Side-chain changes in a minibinder against the co-chaperone protein HscB homolog

The target was the co-chaperone protein HscB homolog from Pasteurellaceae.

Target sequence: MLNPFEIFGLPVDFQLDSQALNARYLELQKALHPDNFVSASALEQRMAMQKSTEVNDALKTLKDPILRAEAIVALNLCEQQDIEQKSTQDVAFLMQQLQWREELETIELEKNEVALSIFEENVCKVKVEMLKELQTYLSNNEWDNALSLTNKLRFIQKLISEIEKTEELLLEV

Starting binder sequence: SGRVRRMKARIDAMVDDLQRRLARLPDSEDVRALMDMLVRARAFSRGTDSIDVLEFLLDYLRWIRDIVEQKERENA

All structures and outcomes described here were computed predictions, and none was checked by experiment.

The first change, R40F, replaced an arginine on the binder's second helix that formed a salt bridge with the target's Glu102. According to the prediction, it made the binder far worse at holding the target. Phe40 lay against target residues Leu98 and Glu102, but a nonpolar ring offers a carboxylate no countercharge, which probably explained the loss. The starting design remained the incumbent, the best design so far.

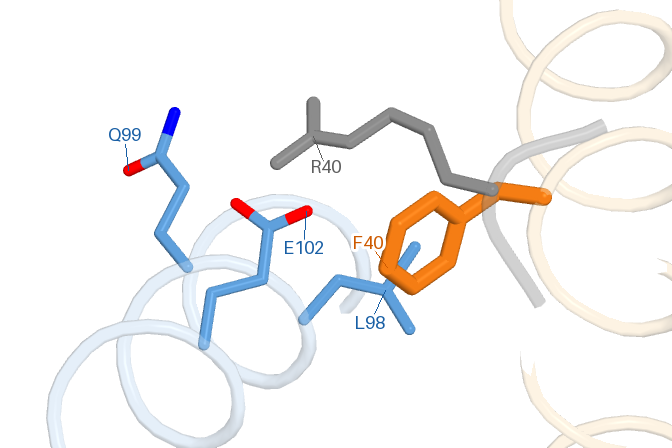
R40F near target residues Leu98, Gln99 and Glu102, with the old side chain gray, the new one orange and the target's residues blue. Here and below, any dashes link polar atoms that lie close in one sampled model; the discussion ignores those that don't recur across predictions.

D52S removed an aspartate on the binder's third helix that paired with the target's Lys165. The variant showed essentially unchanged predicted binding and was not kept. Ser52 only grazed the target's Glu162, while binder Asp59 replaced Glu55 as the partner of target Lys158. The bridge to Lys165 seemed dispensable, or else new contacts elsewhere made up for it.

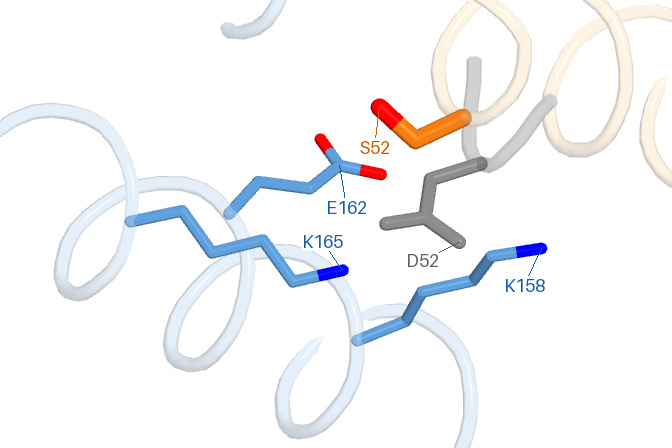
D52S with the target's Lys158, Glu162 and Lys165.

E55W put tryptophan in place of the third-helix glutamate that bridged to the target's Lys158. This variant lost predicted affinity. Trp55 found no lasting contact with the target, and binder Asp59 took over the lysine. The same exchange of partners had accompanied D52S without harm, so the contacts alone did not explain the loss.

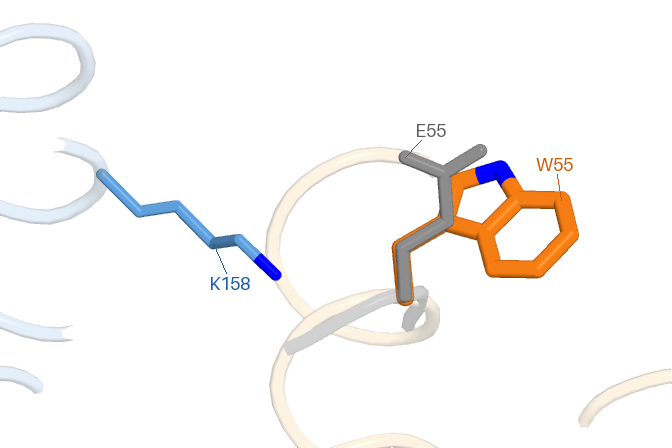
E55W with the target's Lys158.

A33I enlarged a second-helix alanine that only brushed the target's Val91 and Met95. The computed consequence was weakened binding. Ile33 did settle against Val91, so the contacts offered no clear cause. One possibility was that isoleucine, branched close to the backbone, suited the helix less well than alanine.

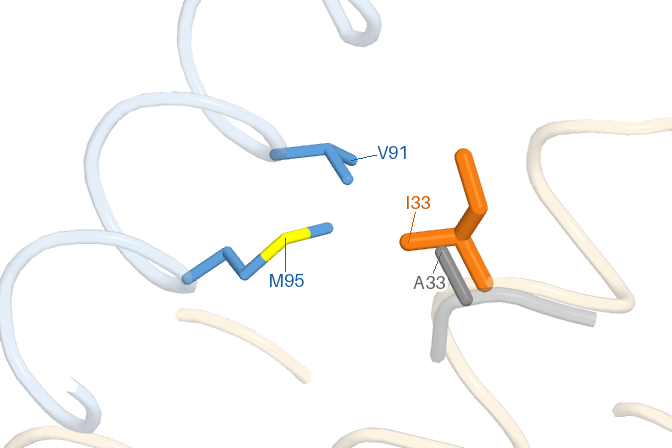
A33I beside the target's Val91 and Met95.

I67E introduced an acid on the third helix, where isoleucine had rested against the target's Asp90 and Val91. Modelled binding was weaker than that of the incumbent. Glu67 gave up that packing and brought its negative charge close to Asp90, so repulsion and lost nonpolar contact probably both contributed.

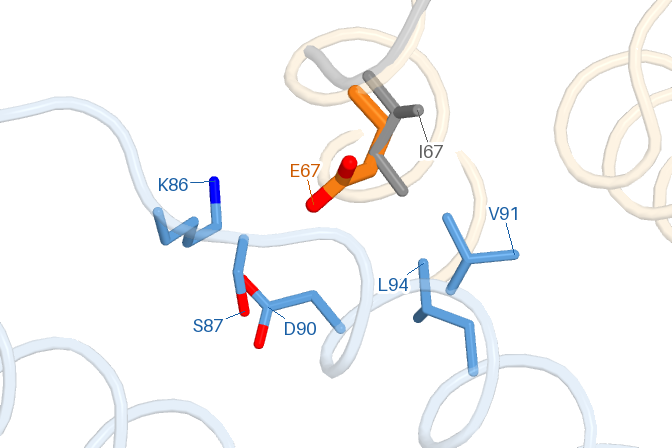
I67E among target residues Lys86, Ser87, Asp90, Val91 and Leu94.

M37W replaced a second-helix methionine that lay against the target's Leu94 and Met95. In the prediction, the binder became much worse at holding the target. No reliable bound arrangement emerged, so the contacts of Trp37 could not be read. A plausible inference was that a rigid double ring did not fit where a slender, flexible chain had.

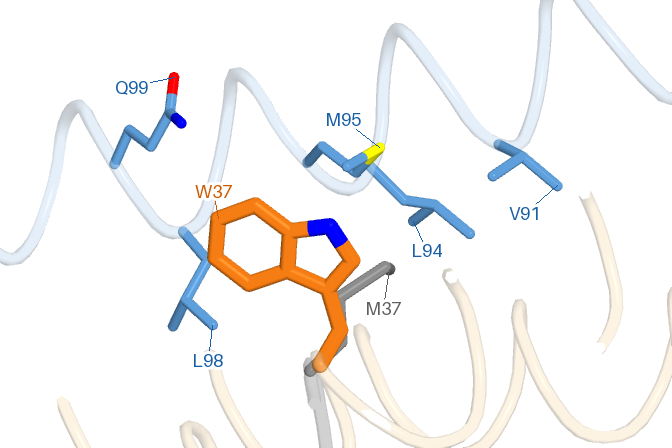
M37W with target residues Val91, Leu94, Met95, Leu98 and Gln99.

F44E exchanged the second-helix phenylalanine that touched the target's Leu98, Arg101 and Glu105 for glutamate. The variant showed poorer predicted binding. Glu44 sat near the target's Glu102 and Glu105, and binder Phe56 lost contact with Leu98. Trading a broad packing surface for a negative charge among other negative charges was the likely cost.

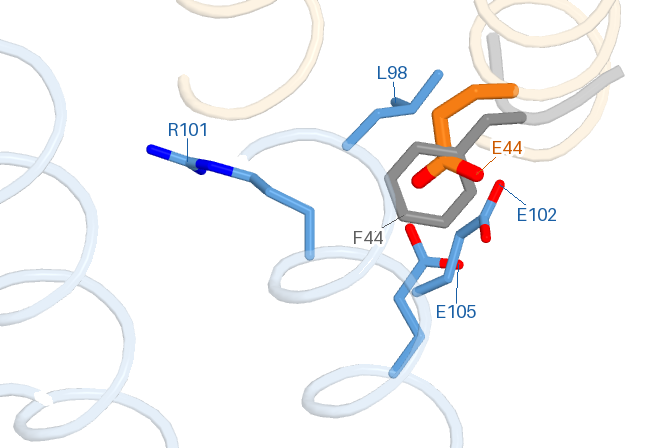
F44E with the target's Leu98, Arg101, Glu102 and Glu105.

W63H altered a third-helix tryptophan that hydrogen-bonded to the target's Asp90 and nestled among that residue, Phe93, Leu94, Asn151, Lys152 and Phe155. The variant roughly kept its predicted affinity, and the incumbent stayed. His63 touched target residues Ser87, Leu94 and Phe155, and binder Tyr60 gained a hydrogen bond to the backbone of Leu94. A smaller aromatic ring apparently preserved enough of the packing.

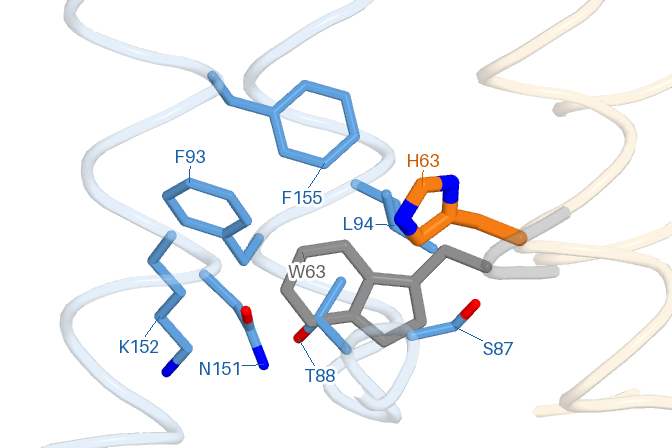
W63H among target residues including Ser87, Phe93, Leu94 and Phe155.

W63L put leucine in place of the same tryptophan, with its bond to the target's Asp90 and its broad packing. The predicted consequence was weakened binding. Leu63 still reached the target's Leu94 and Phe155. Since histidine had also lost the bond to Asp90, the comparison suggested that this site preferred a flat ring with some polarity to a branched aliphatic group.

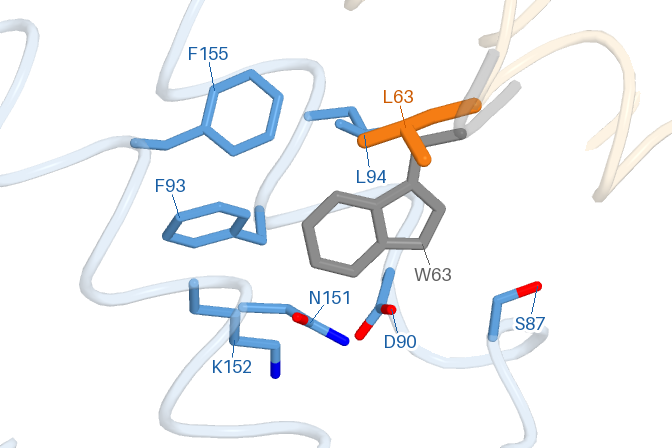
W63L among target residues including Asp90, Leu94, Asn151 and Phe155.

D59V replaced a third-helix aspartate that leaned on the target's Phe155. Binding was computed to be weaker than the incumbent's. Val59 touched the same phenylalanine, so the contacts left the result unexplained. Valine's modest helix propensity may have mattered, as may the loss of an acid able to pair with the target's Lys158.

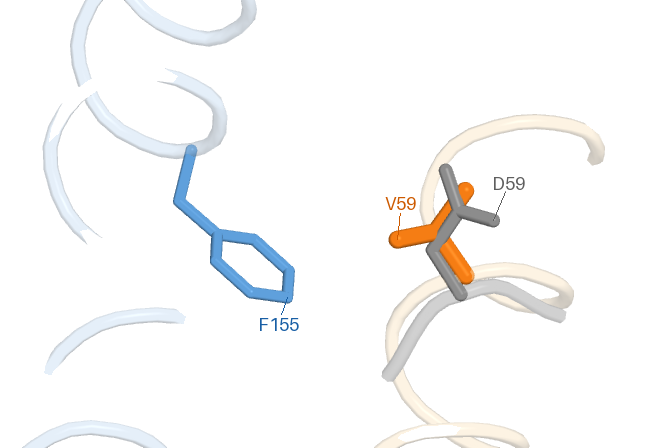
D59V beside the target's Phe155.

A41S added a hydroxyl to a second-helix alanine that made only glancing contact with the target's Leu98. According to the prediction, it made the binder better at holding the target, and this variant became the incumbent. Ser41 itself still scarcely reached Leu98. Elsewhere, binder Asp30 met target Val91, binder Asp59 bridged to target Lys158, and binder Tyr60 hydrogen-bonded to the backbone of target Leu94. A subtle shift in seating may have helped, although the last two contacts had also appeared in variants that did not improve.

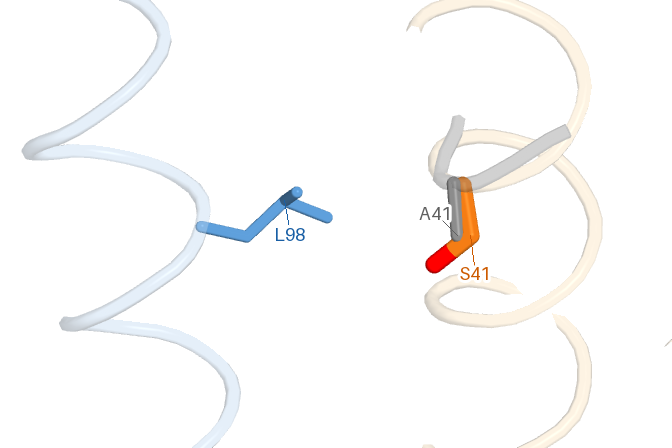
A41S beside the target's Leu98.

F44K, made with Ser41 in place, substituted lysine for the ring lying against the target's Leu98, Arg101 and Glu105. The variant showed poorer binding in the model. Lys44 formed a salt bridge with Glu105, while binder Asp59 lost its bridge to target Lys158. With both charges now tried, the packing of phenylalanine appeared to be worth more here than even a complementary charge.

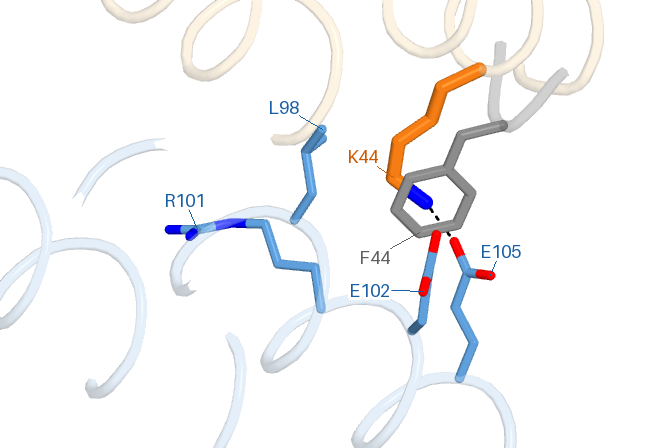
F44K with the target's Leu98, Arg101, Glu102 and Glu105.

S50R changed a serine in the loop between the binder's second and third helices that had no persistent contact with the target. The variant gained predicted affinity and became the incumbent, carrying A41S with it. On the target, Arg50 formed a salt bridge with Glu108, hydrogen-bonded to Thr166 and the backbone of Glu162, and lay along Lys165. Its long reach and several hydrogen-bond donors probably outweighed the loss of binder Asp52's bridge to Lys165.

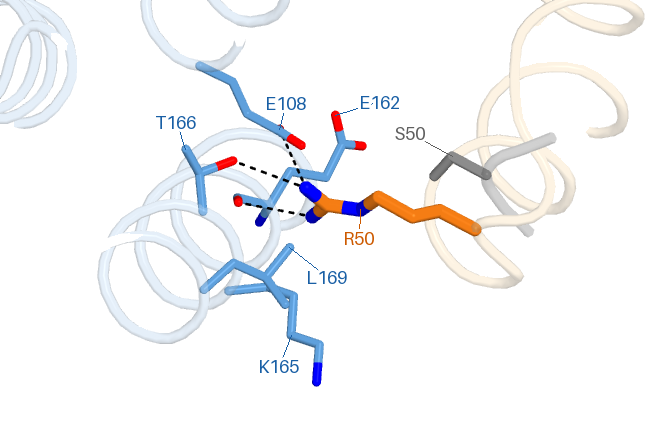
S50R with target residues Glu108, Glu162, Lys165, Thr166 and Leu169.

F44W enlarged the phenylalanine that, in this incumbent, touched the target's Arg101, Glu102 and Glu105. The modelled consequence was greatly weakened binding. Trp44 rested on target Leu98 and Arg101, while binder Arg50 lost its hold on target Glu162, Lys165 and Thr166. The bulkier ring may have shifted the binder enough to disturb the nearby loop, an example of how a change can cost contacts beyond its own position.

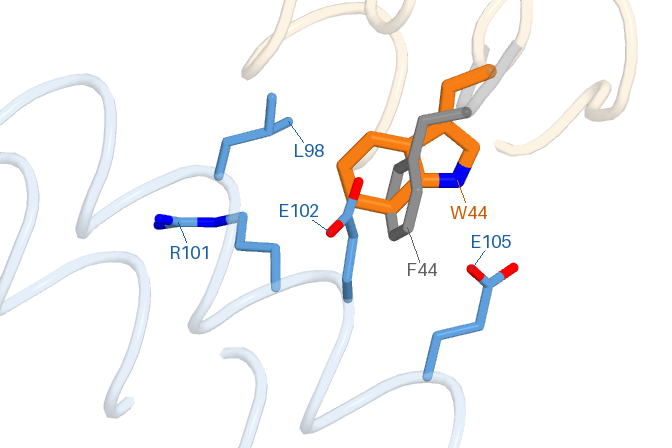
F44W with the target's Leu98, Arg101, Glu102 and Glu105.

R50D reversed the charge of the loop arginine that engaged the target's Glu108, Glu162, Lys165 and Thr166. Predicted binding was weaker than that of the incumbent. Binder residues Asp50 and Asp52 both paired with Lys165, but the arginine's network was gone. A short acid presumably could supply neither the reach nor the donors that it required.

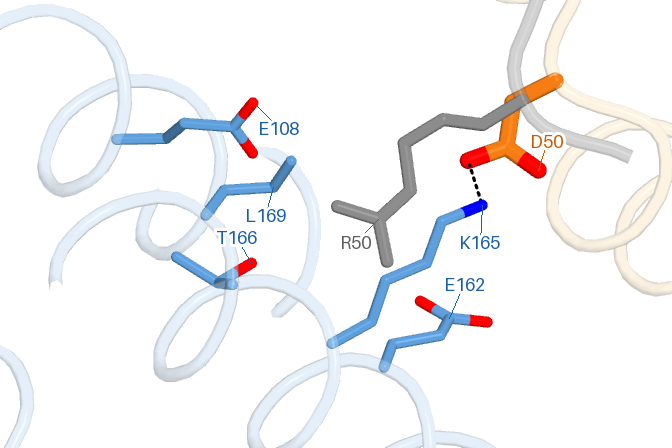
R50D with target residues Glu108, Glu162, Lys165, Thr166 and Leu169.

R50W placed tryptophan where the same arginine had bridged to the target's Glu108 and hydrogen-bonded to Glu162 and Thr166. The binder was predicted to be far worse at holding the target. Trp50 lay against target Lys165 and Leu169, and binder Asp52 regained its salt bridge. Size alone seemed insufficient, suggesting that arginine's advantage came from its charge and hydrogen bonds.

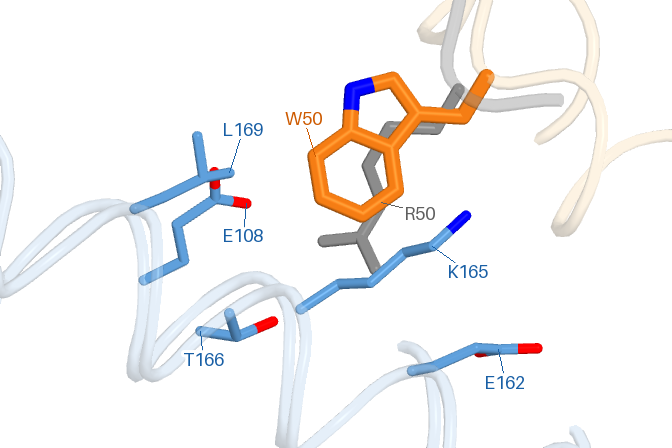
R50W with target residues Glu108, Glu162, Lys165, Thr166 and Leu169.

L34I swapped a second-helix leucine touching the target's Val91 for its isomer. The variant showed about the same predicted binding and was not carried forward. Ile34 kept the contact with Val91, although binder Met37 lost its own. Either branched nonpolar side chain appeared adequate here.

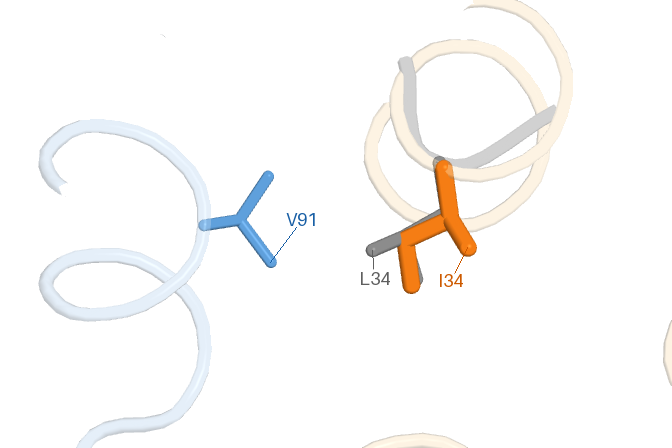
L34I beside the target's Val91.

The best design overall carried A41S and S50R. It was predicted to bind far better than the starting design, and its interface was modelled with confidence.

Final binder sequence: SGRVRRMKARIDAMVDDLQRRLARLPDSEDVRALMDMLVRSRAFSRGTDRIDVLEFLLDYLRWIRDIVEQKERENA

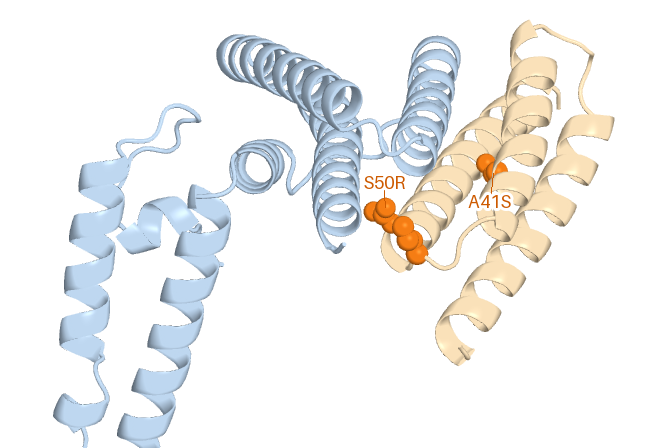
The whole final complex, with the target pale blue, the binder pale orange and the binder's Ser41 and Arg50 side chains as orange spheres.

Taken together, the predictions favored a nonpolar center with matched charges around it. Binder residues Leu34, Met37 and Ile67 covered the target's Val91, Leu94 and Met95, while binder Phe56, Tyr60 and Trp63 gathered around target Phe155, though positions 56 and 60 were never varied. Binder position 63 did best with an aromatic ring, position 44 with phenylalanine, and position 41 with serine, and position 34 accepted leucine or isoleucine. Arginines were favored at binder positions 40 and 50, facing the target's Glu102 and Glu108, as were the acids at 55 and 59 near its Lys158.

The predictions disfavored tryptophan at binder positions 37, 44, 50 and 55, phenylalanine at 40, acids at 44, 50 and 67, and lysine at 44. They also disfavored isoleucine at 33, valine at 59 and leucine at 63. On this target, they rewarded keeping the existing packing and reaching polar partners from the loop, and gave no benefit for extra nonpolar bulk where it was tried.